Biochemist: A helix-borne tyrosine, with a leucine and an isoleucine nearby, marks this site on a DUF4296 domain-containing protein from Fulvivirga. The binder is a nanobody.

Target sequence: MKIFKIFLLSWILVGCSKGNEVPEDIVAKDKLVPLMLDIYLAEVKLSNLKIVRDTAVSIFETYEGYLFEKHNIDREQYMKSMTYYYDHTEELELIYEALLDTLTVRETKLKAIEDAKMAKRDSLKKRK

Starting nanobody: EVQLVESGGGLVQAGGSLRLSCVASGIIDGGDLMAWYRQPPGNERDWVATIVGGATRYADSVKGRFTVSRDNAKNTLYLQMNSLEPEDTATYYCWDFASDIWGQGTLVTVSS

The predicted pose of the binder on its target:
């Protein structure tokens, strides 16, 4: 008679899916993504202004500092976090997926606004 | 929605001073970036100065003569213009980055 503990560990690893667990000194993805988006949108808006490039860069750097403060993220911790995520492809993919999802939602809203604006304009043309 | 109203423009002799005001209606609650632009007669709109948080930036043509400041309690952006020159003659506009809204402008004419 033998006791077979089959450790069929199904190593089901309790495999916790740990979406946002990162080293303590790294900014979590869900906190990082909103800042990254605000920086990107600020770059785009400032690039549409007719300002000399060197001046635009200076203004952007100052506004970027405001964004770090607004999001309560330290600039050095941000840079370290970006380096960490670039070295961790799976986590980086989750960041870019979140960025694209957020931009897609905003783009869909903007398109709906533009479509409504054009439909109103077209309706006015038909009445004339 | 935010509306911006400039005032303080007028006729001044070269070497004189003016202070422009830009009063925002409604609540300014997200944008810490505001700017002054100017449009000389027959020309395109040119950047003059920016305030972002407590920091300021100026076009080279106005450095040392113009000062931008803000009174958040009054929702007002200021442009102090000293040592005015005839080439400072323009319509001056304030601009809010967050809302992308411009004021109607105030005319400054500097006579020699």
């Amino acid at each position: 008679m033998k006791i077979f503990k089959i450790f069929l560990l199904s190593w089901i690893l309790v495999g916790c899916s740990k979406g946002n667990e990162v080293p303590e000194d790294i900014v979590a993805k869900d906190k990082l993504v909103p800042l990254m988006l605000d920086i990107y949108l600020a770059e785009v808006k400032l690039s549409n202004l007719k300002i000399v490039r060197d001046t635009a860069v200076s203004i952007f750097e100052t506004y970027e500092g405001y964004l770090f403060e607004k999001h309560n993220i330290d600039r050095e911790q941000y840079m370290k976090s970006m380096t960490y995520y670039y070295d961790h492809t799976e986590e980086l993919e989750l960041i870019y997926e979140a960025l694209l999802d957020t931009l897609t939602v905003r783009e869909t809203k903007l398109k709906a606004i533009e479509d409504a604006k054009m439909a109103k304009r077209d309706s006015l043309k038909k009445r004339k | 929605e935010v509306q911006l109203v400039e005032s303080g423009g007028g006729l001044v002799q070269a070497g004189g001073s003016l202070r422009l005001s830009c009063v925002a209606s409604g609540i300014i609650d997200g944008g810490d970036l505001m700017a002054w632009y100017r449009q000389p007669p027959g020309n395109e709109r040119d950047w003059v100065a920016t305030i972002v948080g407590g920091a300021t930036r100026y076009a080279d043509s106005v450095k040392g003569r113009f000062t931008v400041s803000r009174d958040n309690a009054k929702n007002t952006l200021y442009l102090q213009m000293n040592s005015l020159e005839p080439e400072d003659t323009a319509t001056y506009y304030c601009w809010d980055f967050a809302s992308d809204i411009w004021g109607q402008g105030t005319l400054v004419t500097v006579s020699s």

Structural biologist: That tyrosine is the target's Y63. Numbering runs sequentially along each chain, with no antibody scheme. All the structures and outcomes we discuss are computed, not measured. Each step mutates the best design so far and is compared with it.

Biochemist: First come D to V at position 32 and L to V at position 33, in CDR1. Is binding up, down or flat?

Structural biologist: Down, as predicted. D32 lies against the target's Y66, and L33 against its I59 and Y63. The variant has no reliable pose, and the two valines' effects cannot be separated. We keep the starting design.

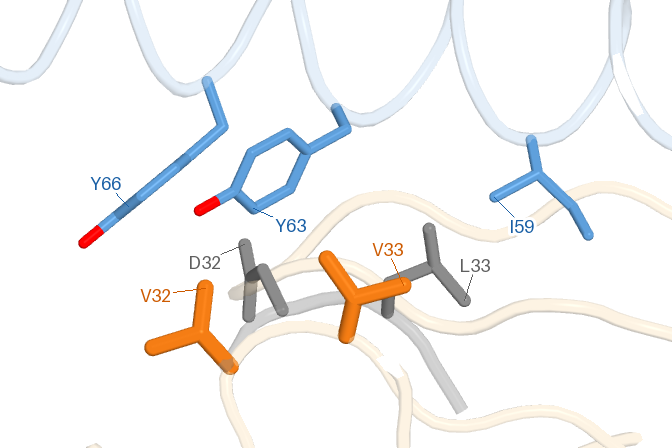
D to V at 32 and L to V at 33 near target I59, Y63 and Y66, with old side chains gray, new ones orange and target residues blue. Only one of the repeated predictions is pictured each time, with dashes for its possible hydrogen bonds; a bond that most other predictions lack is treated as absent in the text.

Biochemist: Might V to D at position 52, in CDR2, be expected to bind more poorly?

Structural biologist: Yes, poorer binding is expected. V52 rests on the target's T62 and Y63. The aspartate variant cannot be placed confidently, but burying a charge there is probably costly. Valine stays.

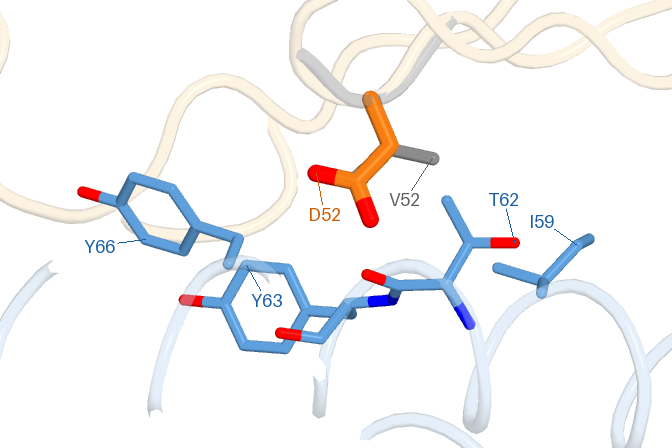
V to D at 52, laid onto the earlier pose, with target I59, T62, Y63 and Y66.

Biochemist: Does G to A at position 30, in CDR1, improve recognition?

Structural biologist: No, predicted recognition is about the same. G30 hydrogen bonds through its backbone to the target's Y66, whereas alanine only grazes that residue. The bond appears dispensable, though without a gain we retain glycine.

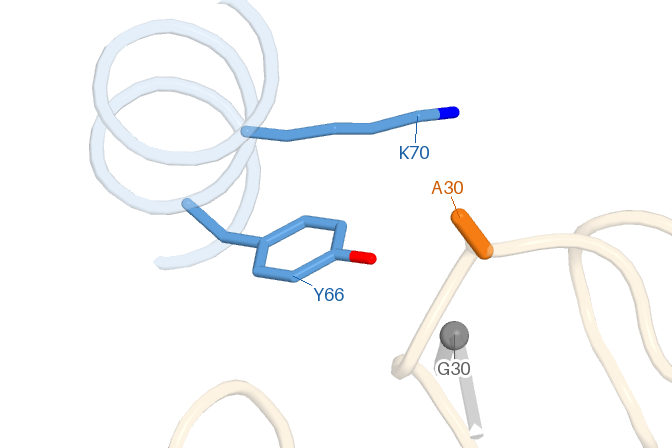
G to A at 30, with target Y66 and K70.

Biochemist: Were the binder to carry T to S at position 50, in CDR2, how would it fare?

Structural biologist: Likely worse. T50 packs against the target's I59. Serine keeps the hydroxyl but lacks the methyl, which may supply that nonpolar contact. With no trustworthy pose, that remains an inference. Threonine stays.

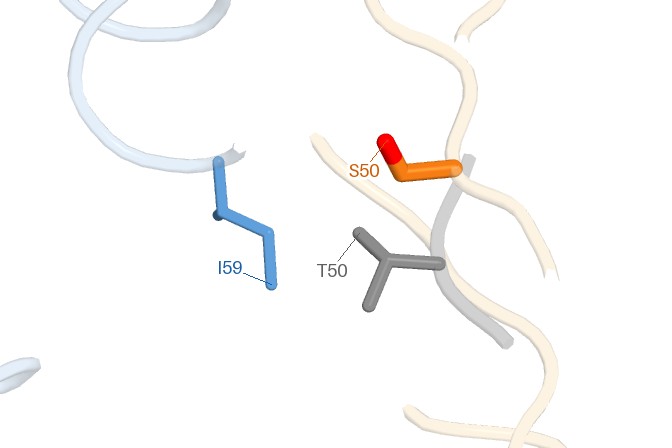
T to S at 50, with target I59.

Biochemist: Up, down or flat for L to E at position 33?

Structural biologist: The prediction is down. Leucine meets the target's I59 and Y63, a greasy surface that presumably compensates a carboxylate poorly for lost water. No dependable pose emerges, and the mutation is dropped.

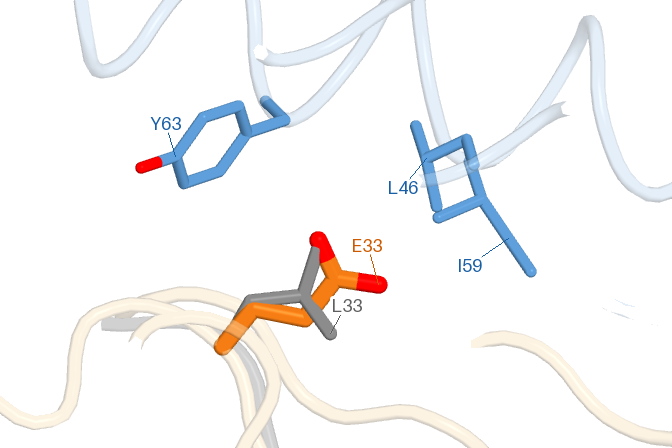
L to E at 33, laid onto the earlier pose, with target L46, I59 and Y63.

Biochemist: Should we expect poorer binding from L to W at position 33?

Structural biologist: No, predicted binding is similar. Tryptophan keeps leucine's contacts with the target's I59 and Y63 and also reaches its A42, while the binder's F97 loses touch with target L46. Gain and loss may cancel, so leucine remains.

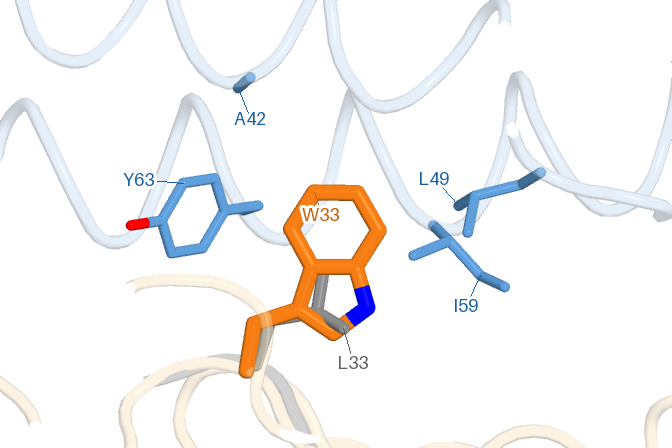
L to W at 33, the old binder laid onto the new pose, with target A42, L49, I59 and Y63.

Biochemist: Is recognition improved by G to I at position 30?

Structural biologist: No, it is predicted to be essentially unaffected. The backbone bond to the target's Y66 goes, and isoleucine finds no lasting partner, while the binder's D32 gains a salt bridge to target K70. As with alanine, this position looks permissive. We keep glycine.

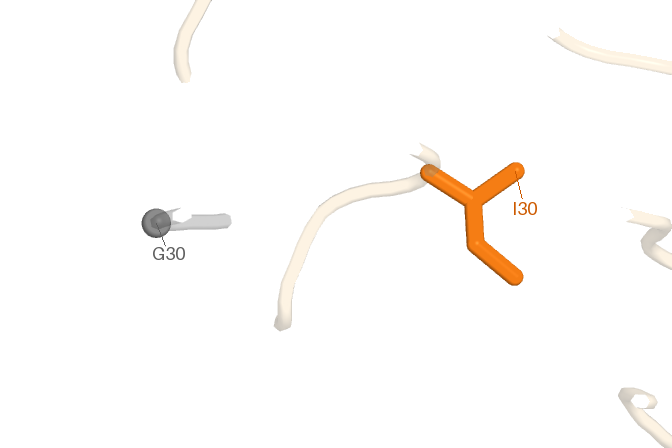
G to I at 30, the old binder laid onto the new pose, with no target residue close enough to draw.

Biochemist: How would the binder fare with L to A at position 33?

Structural biologist: Likely worse than the best design so far. Its pose is uncertain, but a lone methyl probably cannot span the gap to the target's I59 and Y63 as leucine does. Alanine is set aside.

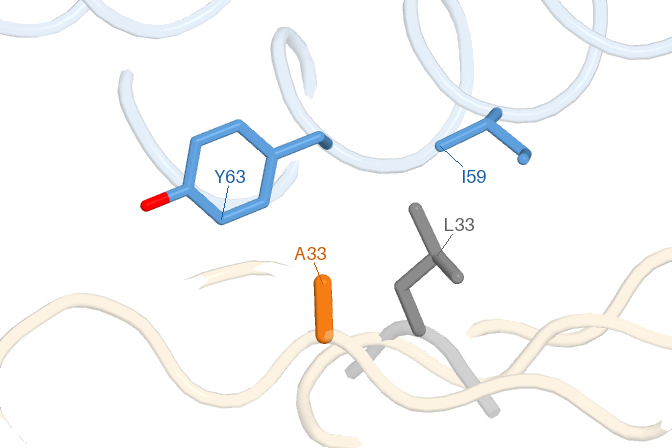
L to A at 33, with target I59 and Y63.

Biochemist: D to S at position 32: up, down or flat?

Structural biologist: Up, by prediction. Aspartate packs on the target's Y66, while serine just brushes Y63 and Y66. The new interactions come from the binder's D29, which hydrogen bonds to target Y66 and forms a salt bridge with K70. A smaller, uncharged neighbor may let D29 settle there. This becomes the best design so far.

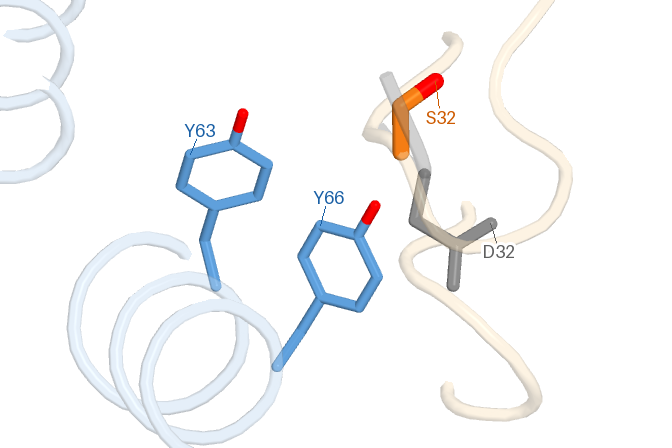
D to S at 32, the old binder laid onto the new pose, with target Y63 and Y66.

Biochemist: Might R to Y at position 57, in CDR2, together with F to Y at position 97, in CDR3, bind more poorly?

Structural biologist: No, it is expected to bind better. R57 hydrogen bonds to the target's S58 and T62 and touches I59. Y57 lies across T55, S58 and I59, bonding to T62 and the S58 backbone.

Y97 keeps phenylalanine's packing on the target's A42, K45 and Y63, gives up the L46 contact and the backbone bond to K45, and bonds to the A42 backbone. Elsewhere, the binder's L33 picks up target L46, while its W95 packs on target K45 and its D100 forms a salt bridge with that lysine. Tyrosine's ring and hydroxyl plausibly suit these partly polar surfaces, but neither mutation can take the credit alone. Both carry forward.

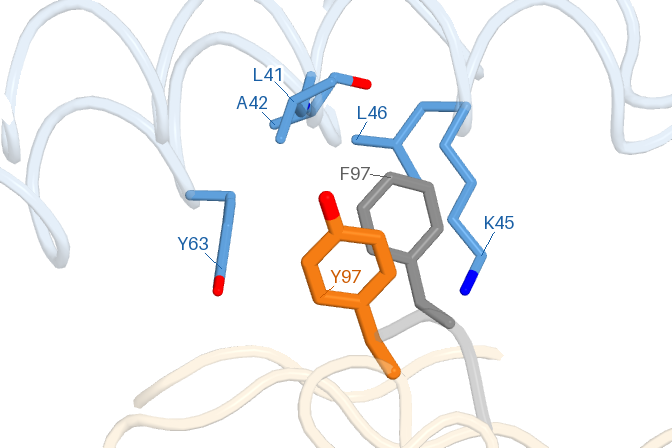
F to Y at 97, with target L41, A42, K45, L46 and Y63.

Biochemist: Do L to Y at position 33 and Y to R at position 57 together improve recognition?

Structural biologist: No, predicted recognition is far worse. L33 now sits against the target's L46 and Y63, and Y57 covers T55, S58 and I59. The variant has no credible pose to show which loss matters. Tryptophan is tolerated at 33 in the starting design, so bulk alone is a doubtful explanation. Neither mutation is kept.

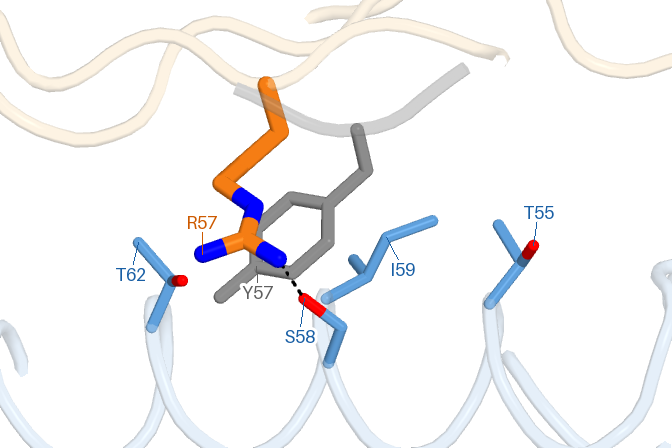
Y to R at 57, with target T55, S58, I59 and T62.

Biochemist: Were the binder to carry L to I at position 33, how would it compare?

Structural biologist: Likely better. Isoleucine meets the same target residues as leucine, L46 and Y63, so the contacts do not explain the gain. Its branching may simply fit more snugly. I33 joins the best design so far.

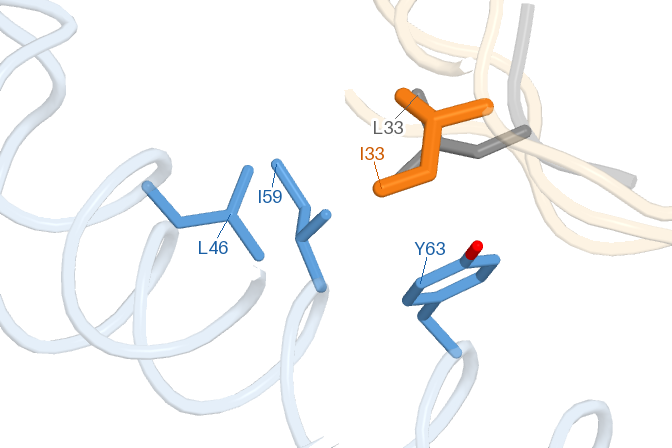
L to I at 33, with target L46, I59 and Y63.

Biochemist: Does T to R at position 50 send binding up, down or flat?

Structural biologist: Sharply down in the prediction, with no convincing pose. A long, charged side chain probably cannot fit where threonine meets the target's I59. Together with the serine result, that suggests a close fit for threonine, which stays.

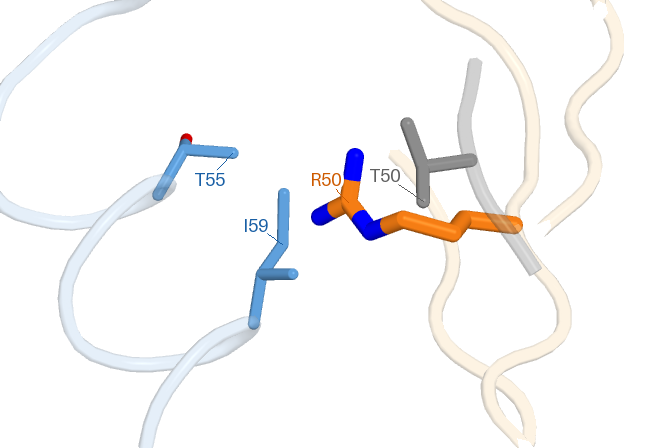
T to R at 50, with target T55 and I59.

Biochemist: Might S to G at position 32 weaken binding?

Structural biologist: No, expected binding is similar. Both residues only skim the target's Y63 and Y66. Serine's advantage over aspartate therefore seems to owe little to its hydroxyl. We keep serine.

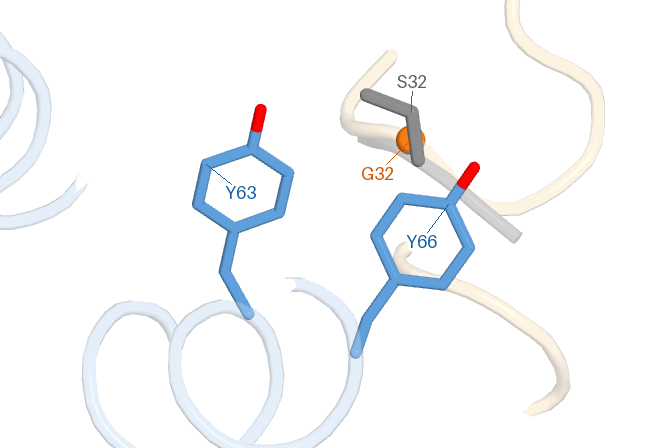
S to G at 32, with target Y63 and Y66.

Biochemist: Does A to S at position 98, in CDR3, confer better recognition?

Structural biologist: No, computed recognition hardly changes. In the starting design, A98 has a backbone bond to the target's K45, but by now it makes no persistent contact, and neither does serine. Alanine remains.

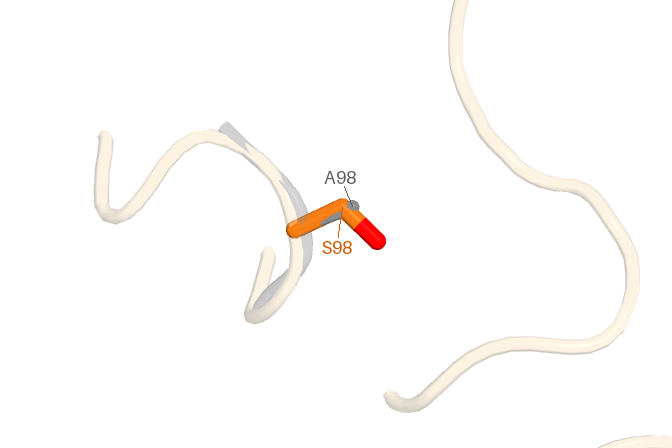
A to S at 98, with no target residue close enough to draw.

Biochemist: With Y to R at position 97, how would the binder fare?

Structural biologist: Likely far worse. Arginine still packs on the target's A42, K45 and Y63, adds L41, and bonds to the backbone of L41 instead of A42. Those contacts alone do not explain the drop. Losing the aromatic ring and putting a positive charge beside K45 may both hurt. Tyrosine stays.

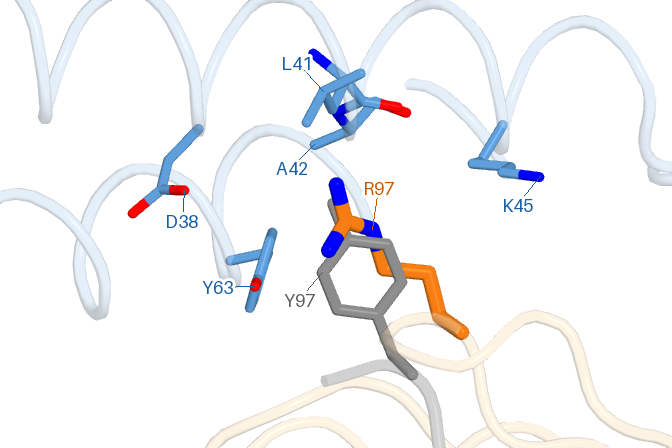
Y to R at 97, with target D38, L41, A42, K45 and Y63.

Biochemist: Up, down or flat for S to G at position 32 combined with A to S at position 98?

Structural biologist: Predicted flat, like each alone. Position 32 still just grazes the target's Y63 and Y66, and position 98 still has no stable partner. Neither mutation is adopted.

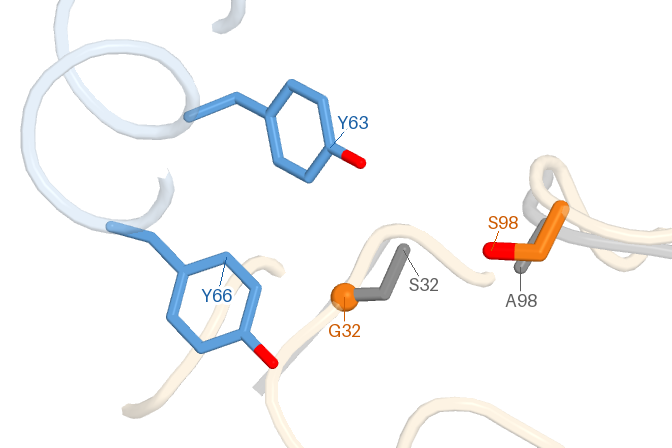
S to G at 32 and A to S at 98, with target Y63 and Y66.

Biochemist: Which design is best overall?

Structural biologist: The one carrying S32, I33, Y57 and Y97. It is predicted to bind far better than the start, with moderate confidence in the modelled interface.

Final nanobody: EVQLVESGGGLVQAGGSLRLSCVASGIIDGGSIMAWYRQPPGNERDWVATIVGGATYYADSVKGRFTVSRDNAKNTLYLQMNSLEPEDTATYYCWDYASDIWGQGTLVTVSS

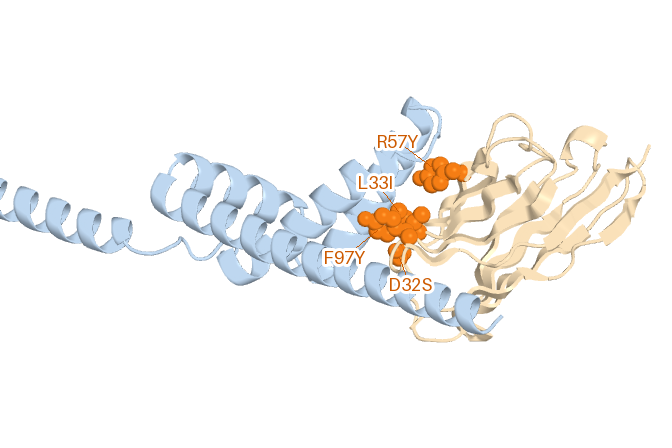
The final complex, target pale blue and binder pale orange, with side chains that differ from the start as orange spheres.

Biochemist: So what does this target want from a binder?

Structural biologist: The predictions favor nonpolar packing on its helices: isoleucine at binder position 33 against L46 and Y63, threonine at 50 against I59, and valine at 52 against T62 and Y63. They favor tyrosines at 57 and 97, introduced as a pair, which combine packing with hydrogen bonds to the target backbone. Position 32 does best small and uncharged, while 30 and 98 tolerate the changes tried.

Other modelled contacts are never mutated. The binder's W47 covers target I51 and T55, its W95 covers K45 and L49, and its Y37 bonds to the L49 backbone. Binder acids pair with target lysines: D29 with K70, D100 with K45, and E44 and D46 with K50.

The predictions argue against acids at 33 or 52, arginine at 50 or 97, and shrinking 33 to alanine or 50 to serine. Charge seems best kept for those lysine pairings and away from the hydrophobic patch around the target's I59 and Y63.